Substitutions in a minibinder against a bacterial glyoxalase

The target is a bacterial glyoxalase, with this sequence: MSKPSARPGTIGWVDLTGPNAGTLKDFYAAVVGWQAEAVPVDDHQDYAVGPPGADPVAGICHDLPPNQGLPAQWLIYIHVLDLDAAVRACLDHGGEVLRPAQSEQAPRFAVIRDPVGAVCALYQADPLQTQQAGDTT

We start from this 84-residue minibinder: MIKPYKTKEEAEKIFRETAEKFPPIMQYNYNEAIKILGGKDNNSKEELEKKLKKWKKFLKGAKAESFKRFAEIFIQVLERRLKQ

Folding the sequences together gives this model.
């Protein structure tokens, strides 16, 4: 019996995108004692950060395309069962989509702004939960 | 000593486990690895060699077990692709 990855509605990850990820990871190393692991991403590096001797607990990423223009803030990633439905509900309730989900790639996530301007991400971690998207009556 | 993966499904499982644990940082790398594993990428030989060098360097410095496992398998995928 396999264990599900994350329950819908939980905060599954936290990520900071900013203009200088290298400076930011040094800031948090000094302030909260995080170690950083540089992770290659295309032509640059982003950072996985967390307590020494443990798996990373957060990401610190460069504000580079395609993420250019996002406000410098910690984004929580809220797990949803059906990302397309959640995005439709976001739009129906006065939110907007800042970065759309990629339909051909997994795991899928989208970045949204709520009606009062707060930014977070919606995340669909389990590919099995998306395989039935076209199975309606 | 790096154990070779035996099947494409085995490699995909390892890539997915890491990407699900670290979604935004590893999403790009997961999708790159899956394309190359399946032979659906557009990489030239030169581009594959550059990626191989990059991921060998990453593995040398990796600390998280999940990142080590991802890199070990991805290096093997790249090496096998370069032999084709």

All structures and binding effects here are evaluated by computer, not measured.

We begin with E20M + N29F. The binder's Glu20 hydrogen-bonds through its backbone to target Tyr123, and its Asn29 bonds to the backbone of target Pro40. This variant shows a predicted loss in affinity, so we keep the starting design. Met20 rests against target Asp126, and Phe29 against Val39 and Pro40. Both hydrogen bonds are gone, and greasy contact apparently does not repay them.

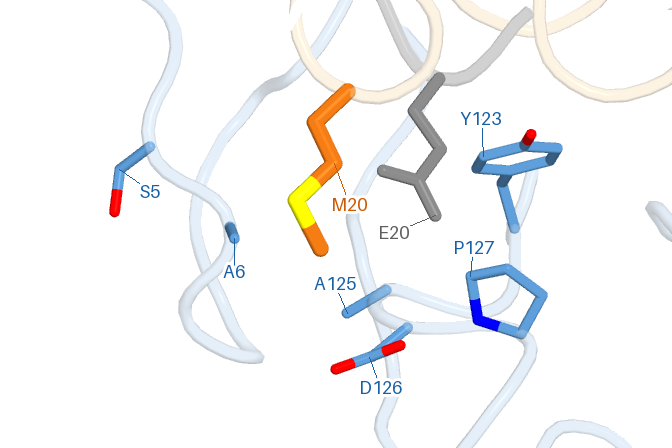
E20M near target Tyr123 and Asp126, with the old side chain gray, the new one orange and target residues blue. In every panel, a dashed line is a polar contact in that particular model; only those that persist from model to model count as bonds in the text.

Next is Y30F + W55F, where the binder's Tyr30 lies against target Ala106 and its Trp55 against Pro40. As a result of the pair, predicted affinity increases, and this becomes the current lead. Each phenylalanine keeps the same partner. Plain rings may suit these nonpolar spots, though we cannot divide the credit.

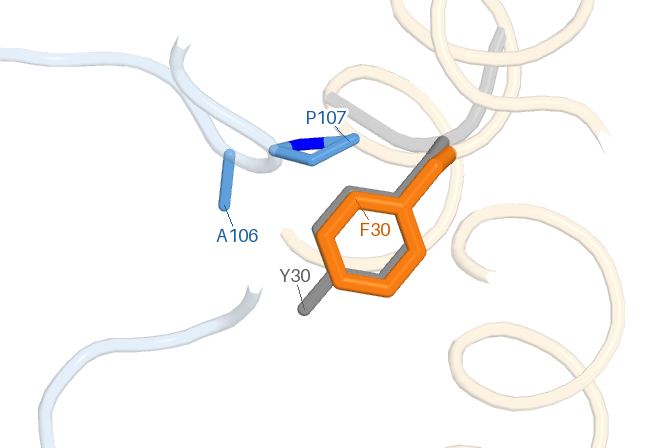
Y30F beside target Ala106 and Pro107.

P24A changes a binder loop proline that sits against target Trp13, Asp15 and Tyr77. The predicted affinity goes up, and we carry it forward. The backbone of Ala24 now hydrogen-bonds to target Asp15 and Asn67. Proline has no amide hydrogen to donate, so replacing it probably frees the backbone for this bonding.

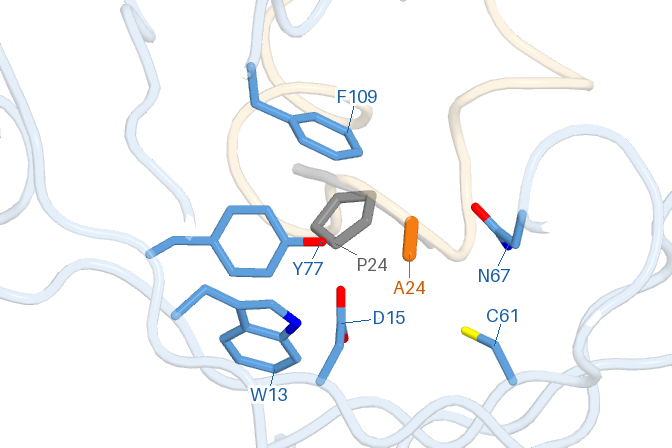
P24A among target Trp13, Asp15, Asn67 and Tyr77.

Now take A62G + K63A + F67G. In the binder, Ala62 grazes target Glu37, Lys63 makes a backbone hydrogen bond to it, and Phe67 covers Glu37, Val39 and Ala48. Basically, the trio pushes predicted binding far downward. Neither glycine holds a contact, and Ala63 only brushes Glu37. Stripping the ring from the target's strands is a likely cost, and glycines may also loosen the binder.

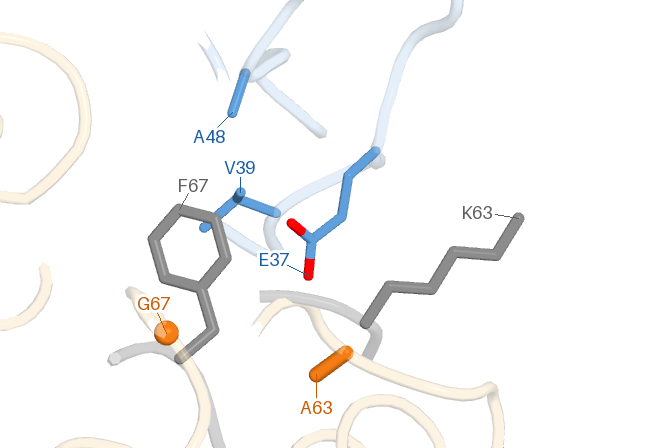
F67G and K63A facing target Glu37, Val39 and Ala48.

Consider R16Q + K54R. The binder's Arg16 skims target Ala106, while its Lys54 leans on Pro40 and bonds to the backbone of Asp42. The pair tends to worsen modelled binding, and the current lead stays. Arg54 keeps those contacts and adds a salt bridge to target Asp43, while Gln16 just reaches Gln129. Binder Ala24 loses its bond to target Asn67, which may offset the new bridge.

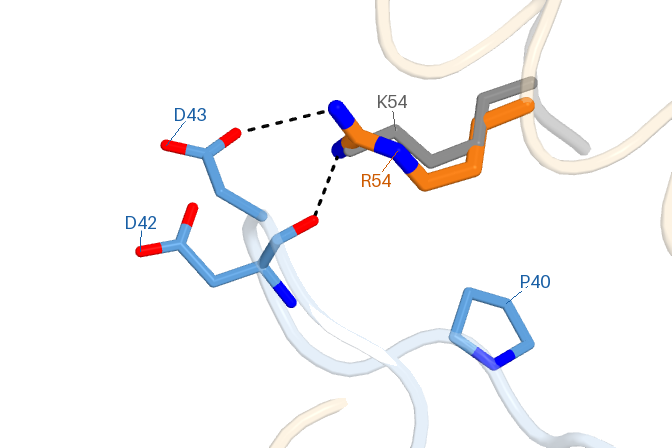
K54R beside target Pro40, Asp42 and Asp43.

In A24G + Y28F, we alter the binder's Ala24, bonded to target Asp15 and Asn67, and its Tyr28, which lies on Val41, Asp42 and Pro66 and hydrogen-bonds to Asp42. This variant brings a predicted gain in affinity and becomes the current lead. Phe28 stays on Val41 and Asp42 without the bond, and Gly24 makes only faint contact. Binder Ile25 regains target Asp46 and Tyr47, and binder Gln27 bonds to the Pro107 backbone, so the loop may be settling better.

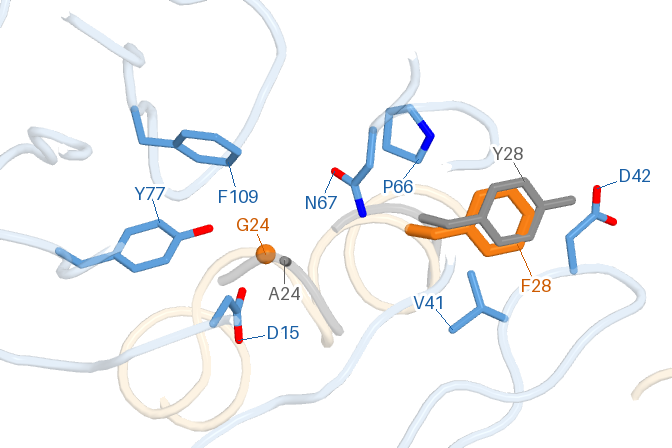
Y28F and A24G with target Asp15, Val41, Asp42 and Tyr77.

A62I enlarges a binder loop residue that scarcely meets target Glu37. As a result, predicted affinity decreases, and we drop it. Ile62 gains nothing, while binder Lys63 and Phe67 stop packing against Glu37. The branched side chain probably disturbs how its neighbours sit.

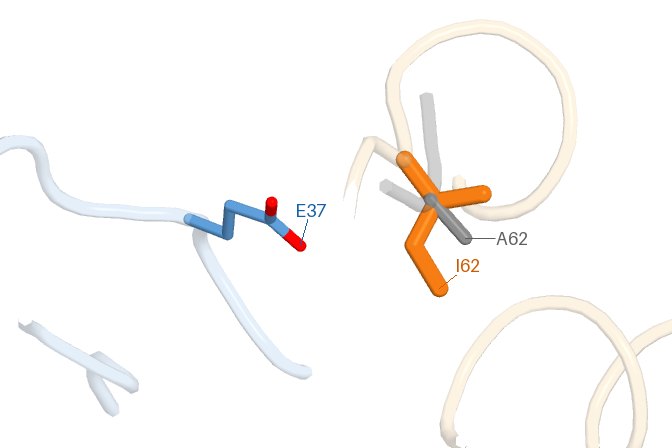
A62I near target Glu37.

Our next trial is M26L + F55N + F58Y. The binder's Met26 brushes target Val39, its Phe55 rests on Pro40, and its Phe58 spans both. The predicted affinity falls sharply. Leu26 remains marginal, Asn55 loses touch with the target, and Tyr58 keeps Pro40 but trades Val39 for a hydrogen bond to Glu37. Thinning the nonpolar cover here is the likely problem.

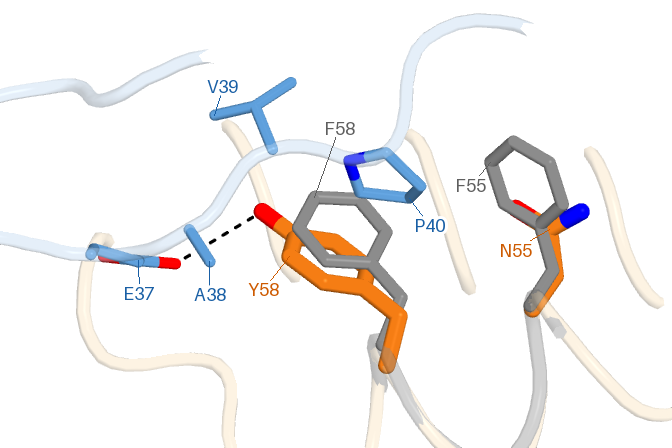
F58Y and F55N along target Glu37, Val39 and Pro40.

Then comes I25V + F30S + A64E. The binder's Ile25 nestles among target Val39, Asp46, Tyr47, Ala48 and Cys61. Its Phe30 lies on Ala106, and its Ala64 touches Pro56 and makes a backbone bond to Glu37. Basically, these push predicted binding downward. Val25 reaches only Val39, Ser30 has no lasting contact, and Glu64 brings negative charge near target Asp55. Any of these could hurt.

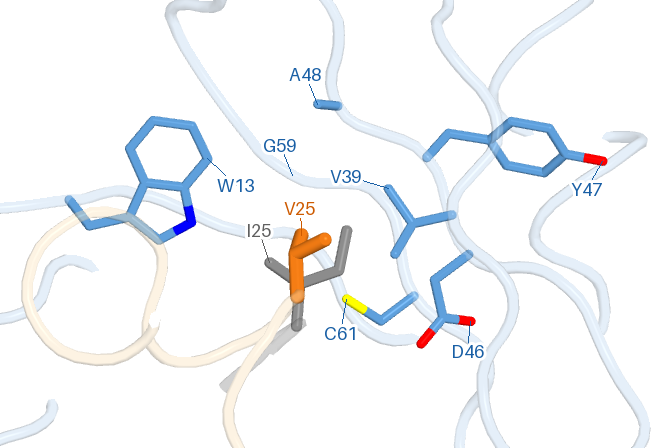
I25V among target Val39, Asp46, Tyr47, Ala48 and Cys61.

Consider F22V + F28Y, with the binder's Phe22 against target Trp13 and Pro56, and its Phe28 against Val41 and Asp42. The pair tends to weaken predicted binding, so the current lead stands. Tyr28 recovers the hydrogen bond to Asp42, but Val22 no longer reaches Pro56. Losing that ring is a plausible cause, although the hydroxyl could also contribute.

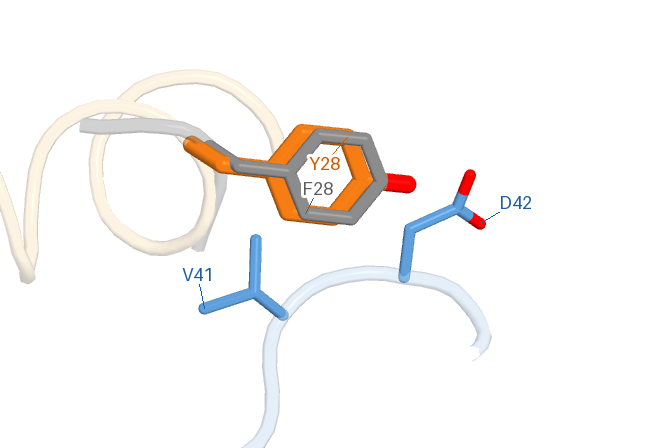
F28Y beside target Val41 and Asp42.

F58K + A64I replaces the binder's ring over target Val39 and Pro40, along with its alanine beside Glu37 and Pro56. The variant gives a computed loss in affinity. Lys58 forms a salt bridge with Glu37 and bonds to the Ala38 backbone, and Ile64 adds packing on Glu37. Yet position 58 again lets go of Val39, suggesting that polar contacts are a poor exchange here.

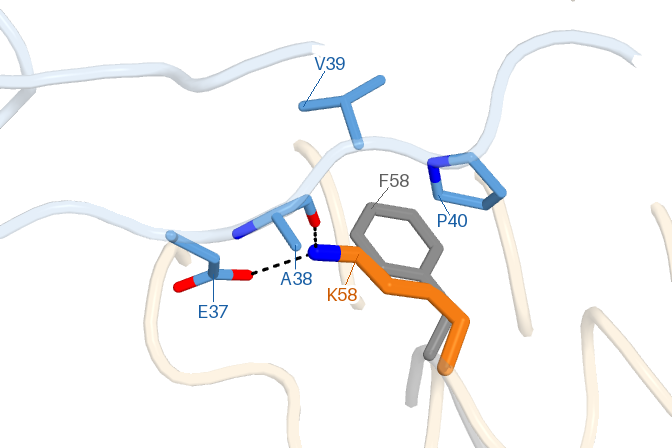
F58K along target Glu37, Ala38, Val39 and Pro40.

In K13N + Q27M, the binder's Lys13 has no stable target contact, while its Gln27 bonds to target Gln105 and the Pro107 backbone and lies against Phe109. With these substitutions, predicted affinity roughly holds, and we keep the current lead. Asn13 stays out of contact, and Met27 settles against target Pro107, Arg108 and Phe109. Packing seems able to replace hydrogen bonding at this spot.

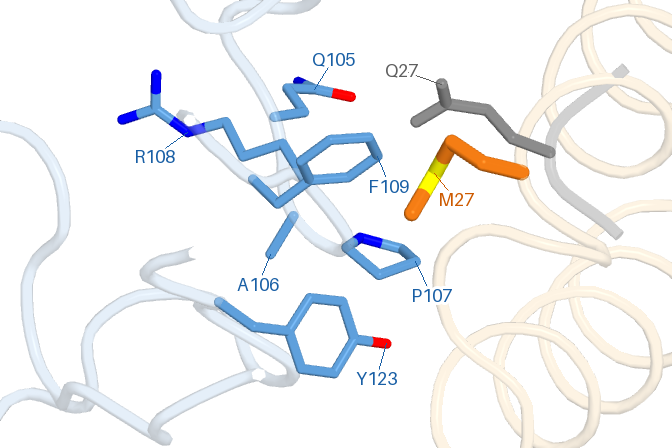
Q27M among target Gln105, Pro107, Arg108 and Phe109.

N31D alters a binder residue at the fringe of target Glu104, Gln105 and Ala106. The predicted affinity is essentially flat, and the current lead is unchanged. Asp31 makes no steady contact. Binder Gln27 releases target Gln105, while binder Arg16 and Ala19 gain hydrogen bonds to Ala106 and Tyr123, so the shifts may cancel.

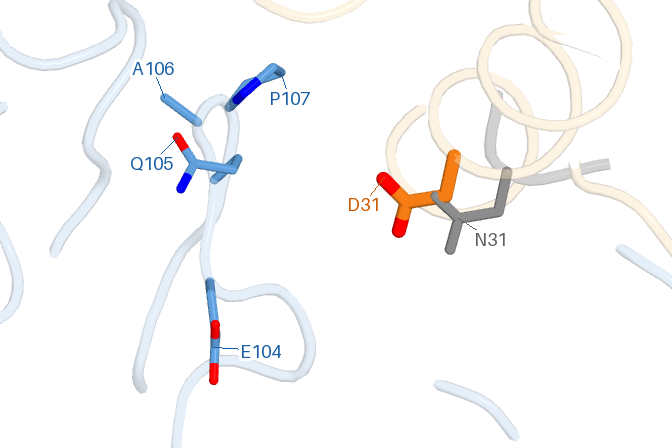
N31D near target Glu104, Gln105 and Ala106.

N31W puts a large ring in place of that same lightly engaged asparagine. Basically, it pushes modelled binding downward. Trp31 does pack against target Ala106, but binder Pro23 loses target Tyr77 and binder Ile25 loses Cys61. Bulk at the edge may pull the central loop out of place.

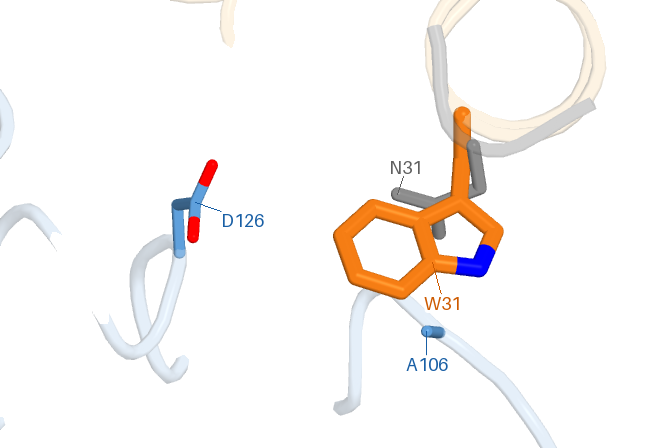
N31W near target Ala106 and Asp126, with the old binder laid onto the new pose.

Consider G24A + N29D. The binder's Gly24 hovers by target Asp15, Tyr77 and Phe109, and its Asn29 bonds to the Pro40 backbone. The pair greatly worsens predicted binding. The binder shifts, Ala24 meets Tyr77, and Asp29 loses the bond. Alanine served well at 24 earlier, so suspicion falls on aspartate, which cannot donate a hydrogen bond to a backbone carbonyl as asparagine can.

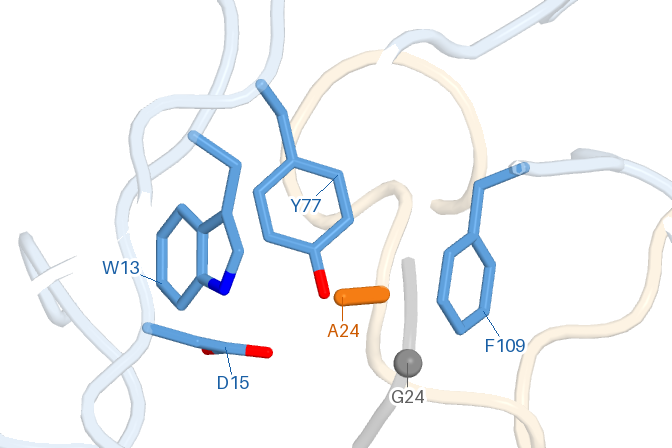
G24A among target Trp13, Asp15, Tyr77 and Phe109.

Now we try I25L + N31D + G61T. The binder's Ile25 fills the patch around target Val39, Tyr47 and Ala48, its Asn31 skirts Gln105, and its Gly61 has no regular partner. The variant shows a predicted gain in affinity and becomes the current lead. Leu25 keeps those partners but leaves Asp46 and Cys61, while Asp31 and Thr61 hold no contact. N31D alone was neutral, so leucine's shape or a firmer helix at 61 may be helping, though the contacts do not settle it.

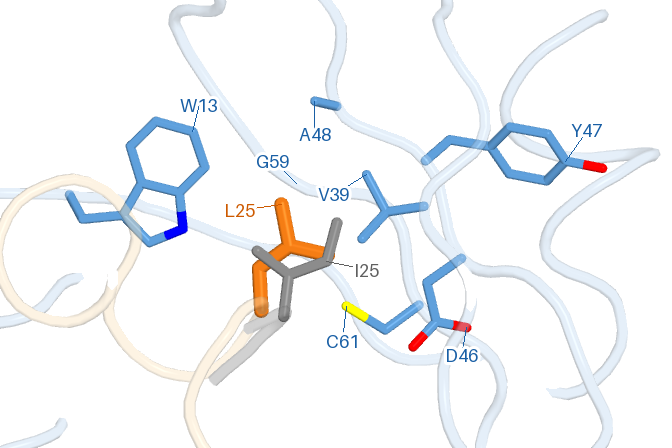
I25L among target Val39, Tyr47 and Ala48.

With F22Y + K54R, we revisit the binder's Phe22, on target Trp13 and Pro56, and its Lys54, at Pro40 and the Asp42 backbone. Predicted affinity stays about level, so neither is adopted. Tyr22 keeps the same partners, and Arg54 adds contact with target Asp43 and a bond to the His44 backbone. Both substitutions preserve the basic chemistry, which may explain the tolerance.

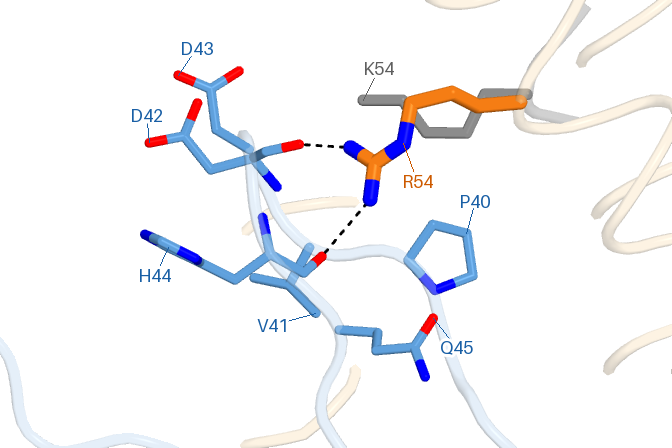
K54R beside target Pro40, Asp42, Asp43 and His44.

The best design therefore carries P24G + I25L + Y28F + Y30F + N31D + W55F + G61T, and is predicted to bind far better than the start. Here is its sequence: MIKPYKTKEEAEKIFRETAEKFPGLMQFNFDEAIKILGGKDNNSKEELEKKLKKFKKFLKTAKAESFKRFAEIFIQVLERRLKQ

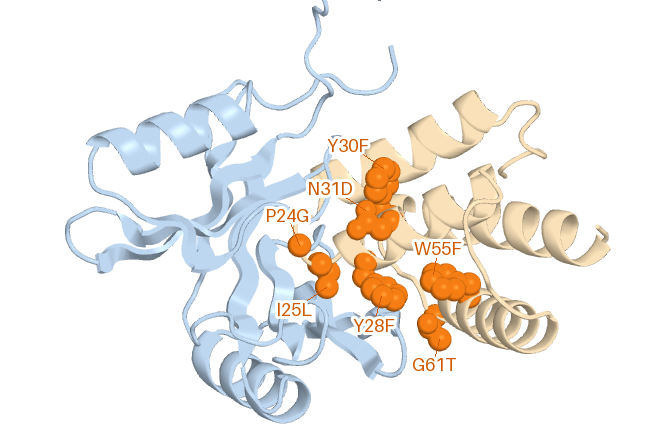
The final complex, with the target pale blue, the binder pale orange and side chains that differ from the start as orange spheres.

So what does this target want? The predictions favor nonpolar cover over its Val39, Pro40 and Ala48, supplied by the binder's Leu25 and phenylalanines at 55, 58 and 67. They favor an aromatic ring at binder position 22 against target Trp13 and Pro56, with Pro23 beside it and a small, flexible residue at 24. Phenylalanines at binder positions 28 and 30 suit target Val41 and Pro107.

Among polar contacts, the predictions favor keeping binder Asn29 bonded to the target's Pro40 backbone, a long basic side chain at 54 reaching the Asp42 backbone, and the binder backbone at 63 and 64 bonded to Glu37. Binder position 27 appears to accept glutamine or methionine. The predictions argue against bulk at binder positions 31 and 62 and, less directly because these substitutions came in groups, against acids at 29 and 64 or trading the interface rings for small or polar side chains.